Swaps at the edge of a histidine triad site: questions and answers on a designed minibinder

What is the target? It is a HIT domain-containing protein from Halobacteria, a group of salt-loving archaea, and the sequence shown may be only one domain of it. HIT domains are named for their histidine triad motif, and many act on nucleotides.

The target's sequence: MTCPFCAIADGDAPGVVLHERPESLVVAPRAPETPGHVLLVTRDHYGSLFDVPEEVLSDVTHHARDVSHRLQTAGYDGVNLLHASGEAAQQSVPHFHIHLVPRRDDDSYDLWPAANQWEGTSQHGVYDELRAILGDER

Where is the site? It brings together several stretches of the target. The first runs from Met1 through Ile8 and is largely hydrophobic, with Met1, Pro4, Phe5 and Ile8 among its members. Close by lies a small-residue patch, Ala13, Pro14 and Gly15. Another loop carries Pro29, Arg30 and Glu33, which adds charge of both signs. The last part is polar: Gln90, Gln91 and Ser92, with the histidines His97 and His99.

What is the binder? It is an 89-residue minibinder that meets the target with two helices and the loop region after the first helix.

The starting binder's sequence: GYVVYADIKVDKKDFELLKILKNYLNLGNDGGDKGMEAELNKEKGTLKIKTPFEDEEDLDLFLRMLEYHVKELKEEAEVAEVEVRVEEQ

Folding the sequences together gives this model.
Amino acid sequence: MTCPFCAIADGDAPGVVLHERPESLVVAPRAPETPGHVLLVTRDHYGSLFDVPEEVLSDVTHHARDVSHRLQTAGYDGVNLLHASGEAAQQSVPHFHIHLVPRRDDDSYDLWPAANQWEGTSQHGVYDELRAILGDER
Amino acid sequence: GYVVYADIKVDKKDFELLKILKNYLNLGNDGGDKGMEAELNKEKGTLKIKTPFEDEEDLDLFLRMLEYHVKELKEEAEVAEVEVRVEEQ
Repeated sequence: MTCPFCAIADGDAPGVVLHERPESLVVAPRAPETPGHVLLVTRDHYGSLFDVPEEVLSDVTHHARDVSHRLQTAGYDGVNLLHASGEAAQQSVPHFHIHLVPRRDDDSYDLWPAANQWEGTSQHGVYDELRAILGDER
Repeated sequence: GYVVYADIKVDKKDFELLKILKNYLNLGNDGGDKGMEAELNKEKGTLKIKTPFEDEEDLDLFLRMLEYHVKELKEEAEVAEVEVRVEEQ
């Protein structure tokens, strides 16, 4: 089956396309979380953050920034950017997309992880492991 | 408002295509089935969907997207049943 984001980008399937750049689209989600919730979607098919080329990632990120500035000028007070890569992160469609969720000061939505807390007895061990994974590279 | 019920049955060998279809109909709502209730049954080869819509424009967009993917599913799988019902509330 053809990916729905690919089909929308090609004009083959219905969708609400709000804005376009050469490498990315602004598309409405099926069920927006908040007023103005949109998706920044790569025009070409890349499954996740692990697959997207560096240049395309840069272009999509710049597109998200531009959209955010336009929303700020229109009176929004903030923006959340959310992303999930892979099944373990509950990514629904394996086509790279970034949620852009505009915020207003009194909107009362909570988009942060809330209830889960790590209960380990020592955090230093986990971050020592992460330090080793990340290495000394610049 | 409106509620869409969609019942889709394929040959059991094609069940993985129903899992893909379910996710595609959720169109980027990561973290869960956000307002869409979906039941997959591997043994029966079925997907059952119940999803609400507040206005006719969102309903129409969903139905057109559903039709698009069902057409492709019929080209790729042995589809035994497709039933779509819309209930106005």

How should the answers be read? Both the structures and the outcomes here are computed, not measured: they are plausible, but no experiment has confirmed them. Each design below makes one swap in the working design, meaning the best found so far, and a swap is carried forward only if it is predicted to improve on that.

What's the verdict on isoleucine 20 to lysine, in the binder's first helix?

Result: Neutral. Predicted binding is about unchanged, and the working design keeps Ile20. The isoleucine packs against the target's Met1, and the lysine does too. The binder's Leu25 also gains a backbone hydrogen bond to Arg30, with no visible benefit. Probably the long carbon chain of lysine covers Met1 about as well as isoleucine does, while its charge finds no partner.

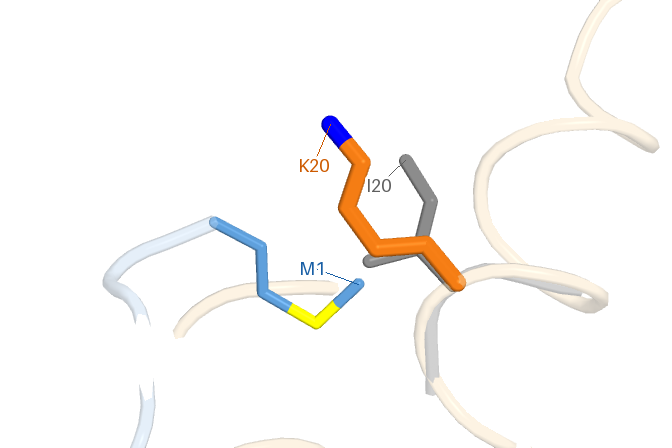
Close-up of isoleucine 20 to lysine, with the old side chain in gray, the new one in orange and the target's Met1 in blue. Dashes in these pictures mark polar contacts in a single prediction; a bond that most other predictions lack is treated as absent in the text.

If you can, please tell me: with histidine 69 to tyrosine, in the second helix, does the binder become less sticky toward the target?

Result: No, it is predicted to become much stickier, and Tyr69 joins the working design. His69 packs only on the target's Pro4. Tyr69 keeps that contact, adds packing on Met1, and its side chain hydrogen-bonds to the backbone of Thr2. Nearby, the binder's Met65 also gains packing on Pro14. A likely reason is that tyrosine pairs a larger aromatic surface with a polar tip, which suits a spot where hydrophobic side chains sit beside exposed backbone.

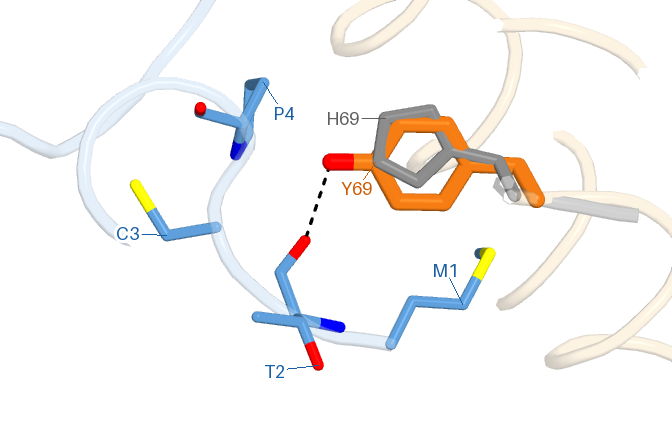
Close-up of histidine 69 to tyrosine, with the target's Met1, Thr2, Cys3 and Pro4.

Is it correct to say that tyrosine 68 to phenylalanine, one position earlier in that helix, outperforms the working design in binding the target?

Result: Incorrect; the two are predicted to perform about equally, and Tyr68 stays. Either ring packs on the target's Ala7 and Ala13. The binder's Glu72 loses its packing on Met1, apparently at little cost. The swap removes only a hydroxyl, which makes no hydrogen bond to the target here, so the ring probably does most of the work at this position.

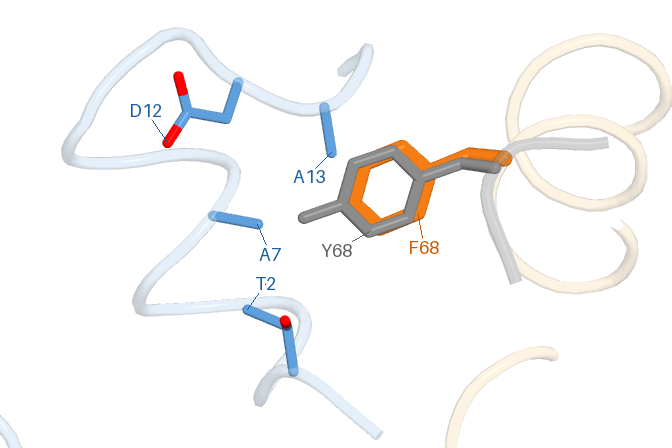
Close-up of tyrosine 68 to phenylalanine, with the target's Thr2, Ala7, Asp12 and Ala13.

Can leucine 27 to isoleucine, in the loop after the first helix, out-bind the working design?

Result: Yes, by a large predicted margin, and Ile27 is carried forward. Leu27 packs on the target's Pro4, Phe5 and Ile8. Ile27 keeps Pro4 and Phe5, exchanges Ile8 for Pro29, and forms a backbone-to-backbone hydrogen bond with Arg30. Around it, the binder's Asn23 gains a side-chain hydrogen bond to the backbone of Ser92 and Asn26 packs on Arg30, while Gly28, Asn29 and Asp30 each give up a contact. Leucine and isoleucine match in size and polarity, so the gain probably comes from a better fit of shape and of the surrounding loop, not from a new kind of chemistry.

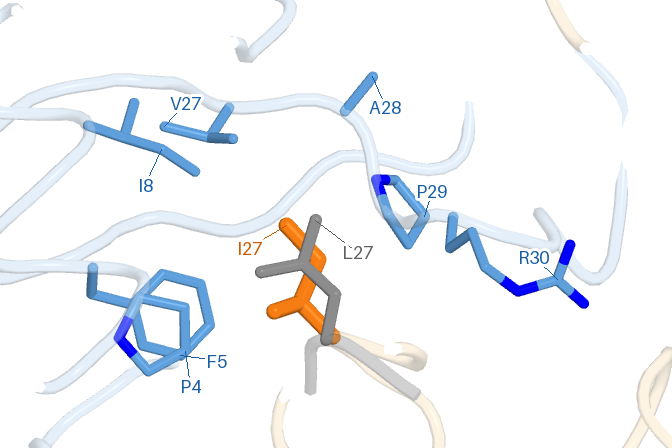
Close-up of leucine 27 to isoleucine, with the target's Pro4, Phe5, Ile8, Val27, Ala28, Pro29 and Arg30.

What's the verdict on tyrosine 69 to phenylalanine?

Result: Unfavourable, with weaker predicted binding, so Tyr69 stays. The phenylalanine still packs on the target's Met1 and Pro4, but the hydrogen bond to the backbone of Thr2 is gone. Two neighbours slip as well: Met65 loses Ala13 and Glu72 loses its packing on Met1. Since the swap takes away just the hydroxyl, that polar group likely contributes something the ring alone cannot.

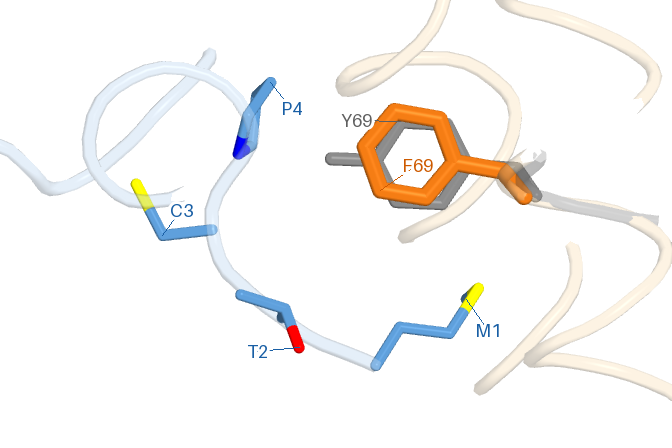
Close-up of tyrosine 69 to phenylalanine, with the target's Met1, Thr2, Cys3 and Pro4.

If you can, please tell me: with tyrosine 69 to leucine, does the binder become less sticky toward the target?

Result: Yes, far less sticky by prediction, and the working design is unchanged. Leu69 only grazes the target's Met1 and Thr2, where the tyrosine packs on Met1 and Pro4 and hydrogen-bonds to Thr2. Elsewhere, Leu17 loses Met1 and Asn23 loses Ser92, while the loop picks up a few new contacts that do not make up for this. Leucine is hydrophobic but smaller and without a ring, which probably leaves this spot poorly filled.

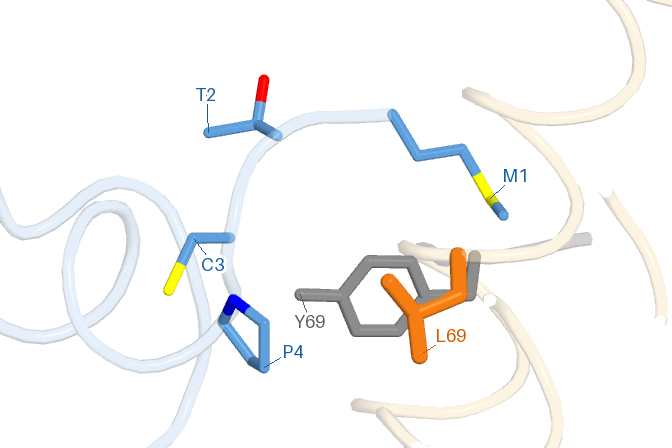
Close-up of tyrosine 69 to leucine, with the target's Met1, Thr2, Cys3 and Pro4.

Is it correct to say that isoleucine 27 to threonine outperforms the working design in binding the target?

Result: Incorrect; it is predicted to underperform badly, and Ile27 stays. The threonine keeps its packing on the target's Pro4 and Phe5 and the backbone hydrogen bond with Arg30, but loses Pro29. Asn23 also lets go of Ser92 and Asn26 no longer packs on Arg30, though Asn29 gains contacts with Ala31. Threonine is smaller in its hydrophobic surface and more polar, so it likely suits this greasy spot less well.

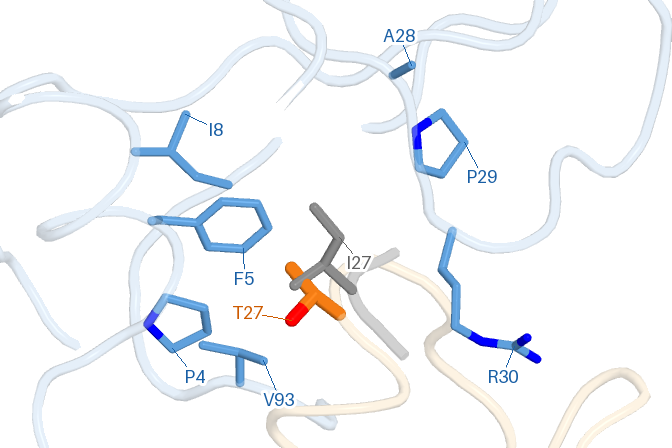
Close-up of isoleucine 27 to threonine, with the target's Pro4, Phe5, Ile8, Ala28, Pro29, Arg30 and Val93.

Can leucine 25 to phenylalanine, near the end of the first helix, out-bind the working design?

Result: No, it falls far short by prediction, and Leu25 stays. The leucine has only a marginal touch on the target's Arg30. With phenylalanine, the backbone here hydrogen-bonds to Arg30, yet Asn23 loses both its contacts with Ser92 and Asn26 loses its packing on Arg30. The larger ring may disturb these neighbours, but the contacts do not show how.

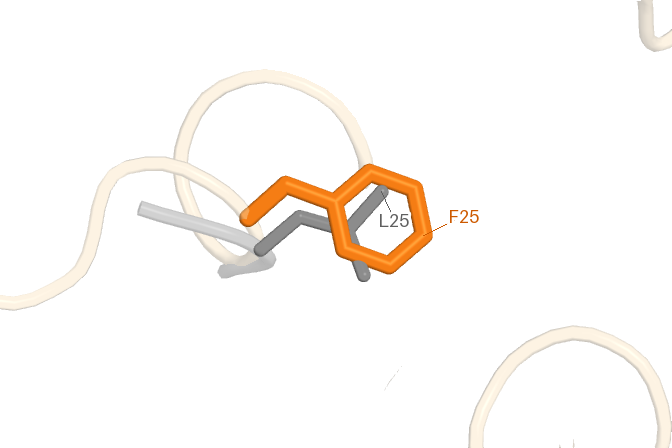
Close-up of leucine 25 to phenylalanine, with no target residue near enough to be drawn.

What's the verdict on aspartate 30 to threonine, in the loop?

Result: Unfavourable, with weaker binding predicted, and Asp30 stays. The aspartate hydrogen-bonds to the target's Ser92, both side chain and backbone, and to His97 and His99. The threonine gives up all of these for a hydrogen bond to Glu33 and packing on Glu33 and His99. Ile27 also loses Pro29, and Gly31 loses its backbone hydrogen bond with Gln90. An uncharged threonine is probably a poorer match for this polar, histidine-rich corner than a negatively charged aspartate.

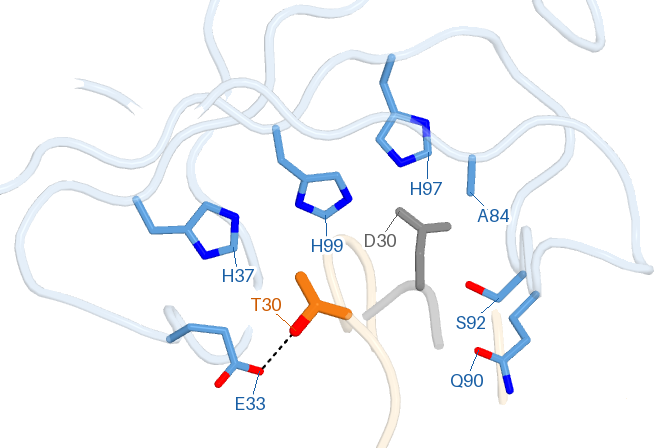
Close-up of aspartate 30 to threonine, with the target's Glu33, His37, Ala84, Gln90, Ser92, His97 and His99.

If you can, please tell me: with glutamate 72 to aspartate, in the second helix, does the binder become less sticky toward the target?

Result: Yes, less sticky by prediction, so Glu72 stays. The glutamate packs on the target's Met1 and Thr2 and hydrogen-bonds to both the backbone and the side chain of Thr2. The aspartate keeps Met1 and the backbone bond but loses the rest. Leu73 gains Met1, while Ile27 loses Pro29. The charge is the same in both, so the shorter side chain is the likely handicap.

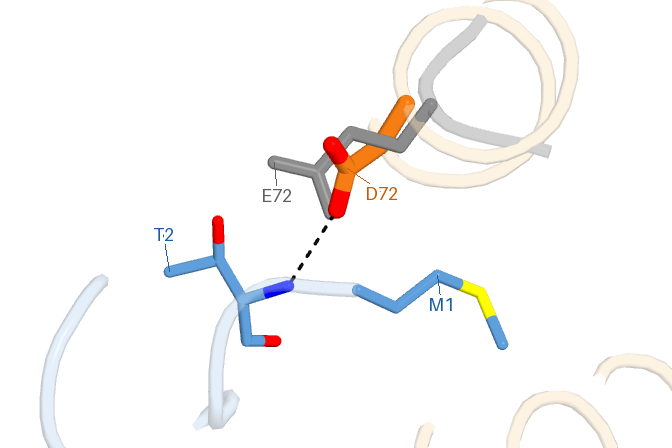
Close-up of glutamate 72 to aspartate, with the target's Met1 and Thr2.

Is it correct to say that tyrosine 69 to glutamine outperforms the working design in binding the target?

Result: Incorrect; predicted binding is much weaker, and Tyr69 remains. The glutamine makes only faint contact with the target's Met1, Thr2 and Pro4, and the hydrogen bond to Thr2 disappears. Met65 gains Pro4 and Leu73 gains Met1, but Asn23 loses Ser92 and Asn26 loses its packing on Arg30. Glutamine is polar but has no aromatic ring, which suggests that polarity alone is not enough here.

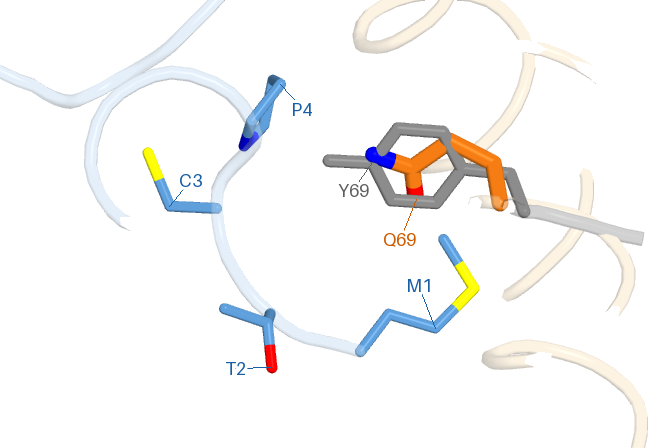
Close-up of tyrosine 69 to glutamine, with the target's Met1, Thr2, Cys3 and Pro4.

Can leucine 25 to glutamate out-bind the working design?

Result: No, it is predicted to fall short, and Leu25 stays. Like the leucine, the glutamate barely reaches the target's Arg30, and it forms no salt bridge there. Leu17 loses its packing on Met1 while Leu73 gains it. These small exchanges do not really explain the loss.

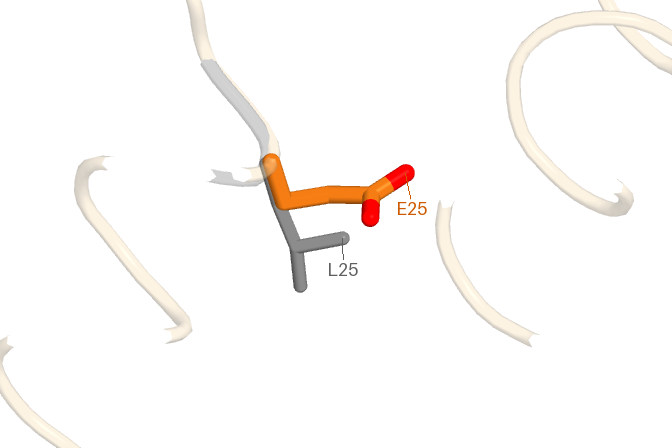
Close-up of leucine 25 to glutamate, with no target residue near enough to be drawn.

What's the verdict on leucine 25 to glycine?

Result: Unfavourable, with far weaker binding predicted, and the leucine is kept. The glycine's backbone hydrogen-bonds to the target's Arg30, Asp30 gains Ala84 and Tyr69 gains Thr2. Against that, Asn23 loses Ser92 and Tyr24 loses Val93. Glycine removes the side chain altogether, so the leucine probably matters for more than its slight touch on the target, though the contacts cannot say in what way.

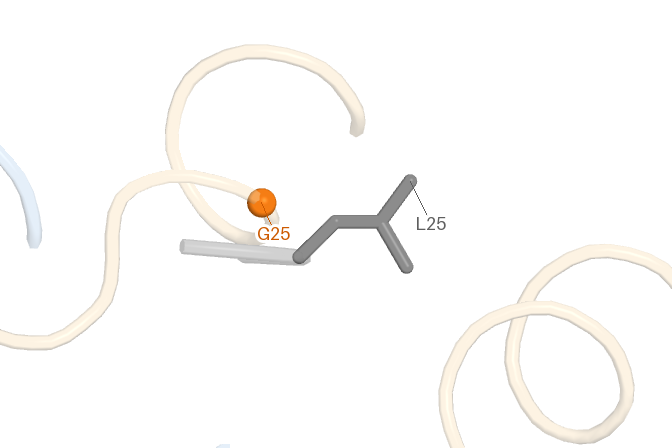
Close-up of leucine 25 to glycine, with no target residue near enough to be drawn.

If you can, please tell me: with methionine 36 to glutamate, in the loop region, does the binder become less sticky toward the target?

Result: Yes, much less sticky by prediction, and Met36 stays. This happens even though the glutamate forms a salt bridge with the target's Arg30, which the methionine hardly contacts, and Leu25 gains a backbone hydrogen bond to the same arginine. No contact is recorded as lost, so the interface leaves the drop unexplained. An attractive pairing of charges does not guarantee a better predicted binder.

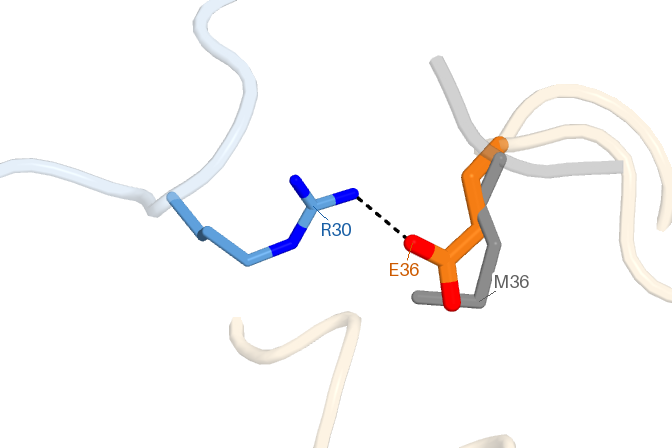
Close-up of methionine 36 to glutamate, with the target's Arg30.

Is it correct to say that asparagine 41 to aspartate, on the second strand, outperforms the working design in binding the target?

Result: Incorrect; performance is predicted to be about on par, and Asn41 stays. Neither side chain has a steady contact with the target, and nothing else at the interface changes. The added negative charge probably sits too far from the site to matter.

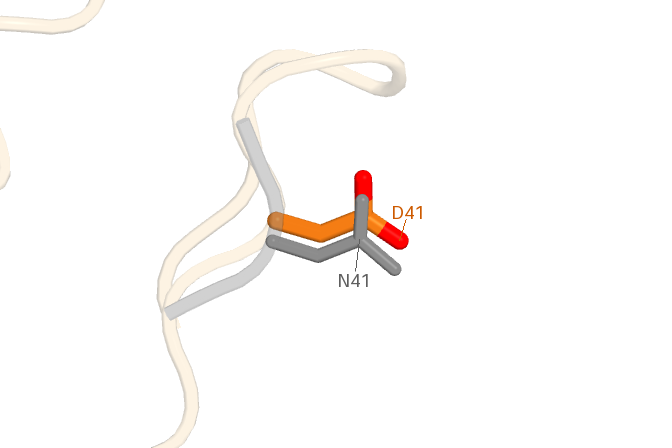
Close-up of asparagine 41 to aspartate, with no target residue near enough to be drawn.

Can leucine 61 to phenylalanine, at the start of the second helix's contacts, out-bind the working design?

Result: No, it falls far short by prediction, and Leu61 stays. The phenylalanine keeps the leucine's packing on the target's Pro14 and adds Gly15. In exchange, Asn26 loses its packing on Arg30, Ile27 loses Pro29 and Met65 loses Ile8. The ring is bulkier, and it may cost more by unsettling its neighbours than it gains locally.

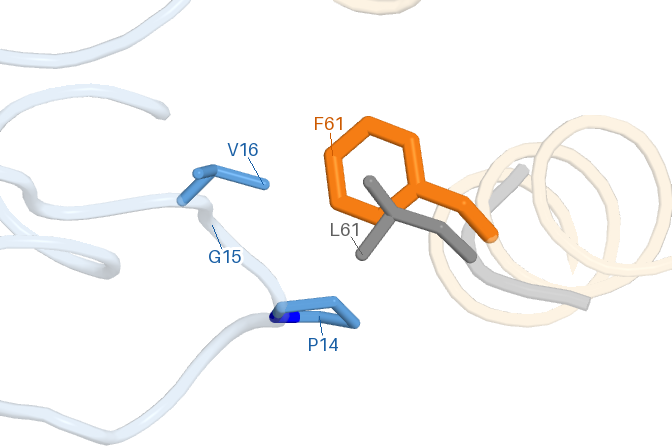
Close-up of leucine 61 to phenylalanine, with the target's Pro14, Gly15 and Val16.

Which design is the overall best? It is the starting binder with two swaps, histidine 69 to tyrosine and leucine 27 to isoleucine, and it is predicted to bind far better than the start.

The final binder's sequence: GYVVYADIKVDKKDFELLKILKNYLNIGNDGGDKGMEAELNKEKGTLKIKTPFEDEEDLDLFLRMLEYYVKELKEEAEVAEVEVRVEEQ

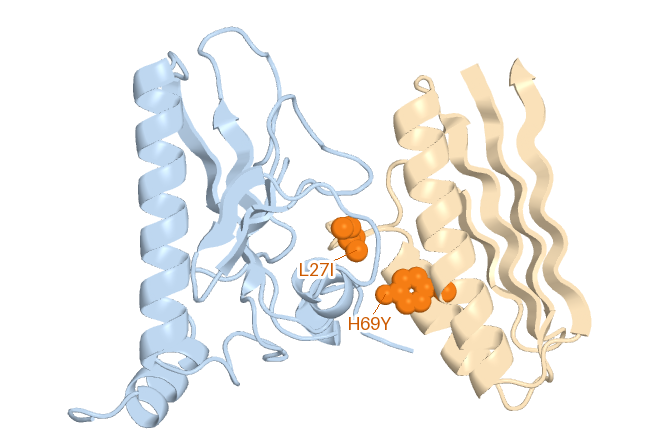
The whole final complex, with the target in pale blue, the binder in pale orange and the side chains that differ from the start as orange spheres.

What does this target want from a binder? The predictions favor a tyrosine at position 69, against the target's Met1, Thr2 and Pro4. Phenylalanine loses some of the benefit, and leucine and glutamine lose much more, so both the ring and the hydroxyl appear to count. At position 27 they favor isoleucine, a hydrophobic side chain shaped to sit against Pro4, Phe5 and Pro29; leucine and threonine both do worse there.

Polar contacts count where they are well matched. Aspartate 30 suits Ser92, His97 and His99, and glutamate 72 has the length to hold Thr2 where aspartate does not. Each was tested against only one alternative, so these lessons are narrower. At position 61, leucine is favored over the bulkier phenylalanine beside Pro14.

Some positions are tolerant: 20 accepts lysine beside Met1, 68 accepts phenylalanine against Ala7 and Ala13, and 41 accepts aspartate away from the interface. Others are sensitive for reasons the contacts do not reveal. Leucine 25 does not give way to phenylalanine, glutamate or glycine, and methionine 36 is better left alone than turned into a glutamate aimed at Arg30. The predictions therefore favor avoiding polar or undersized replacements at 27 and 69, and not trusting a new contact with Arg30 as a sign of improvement by itself.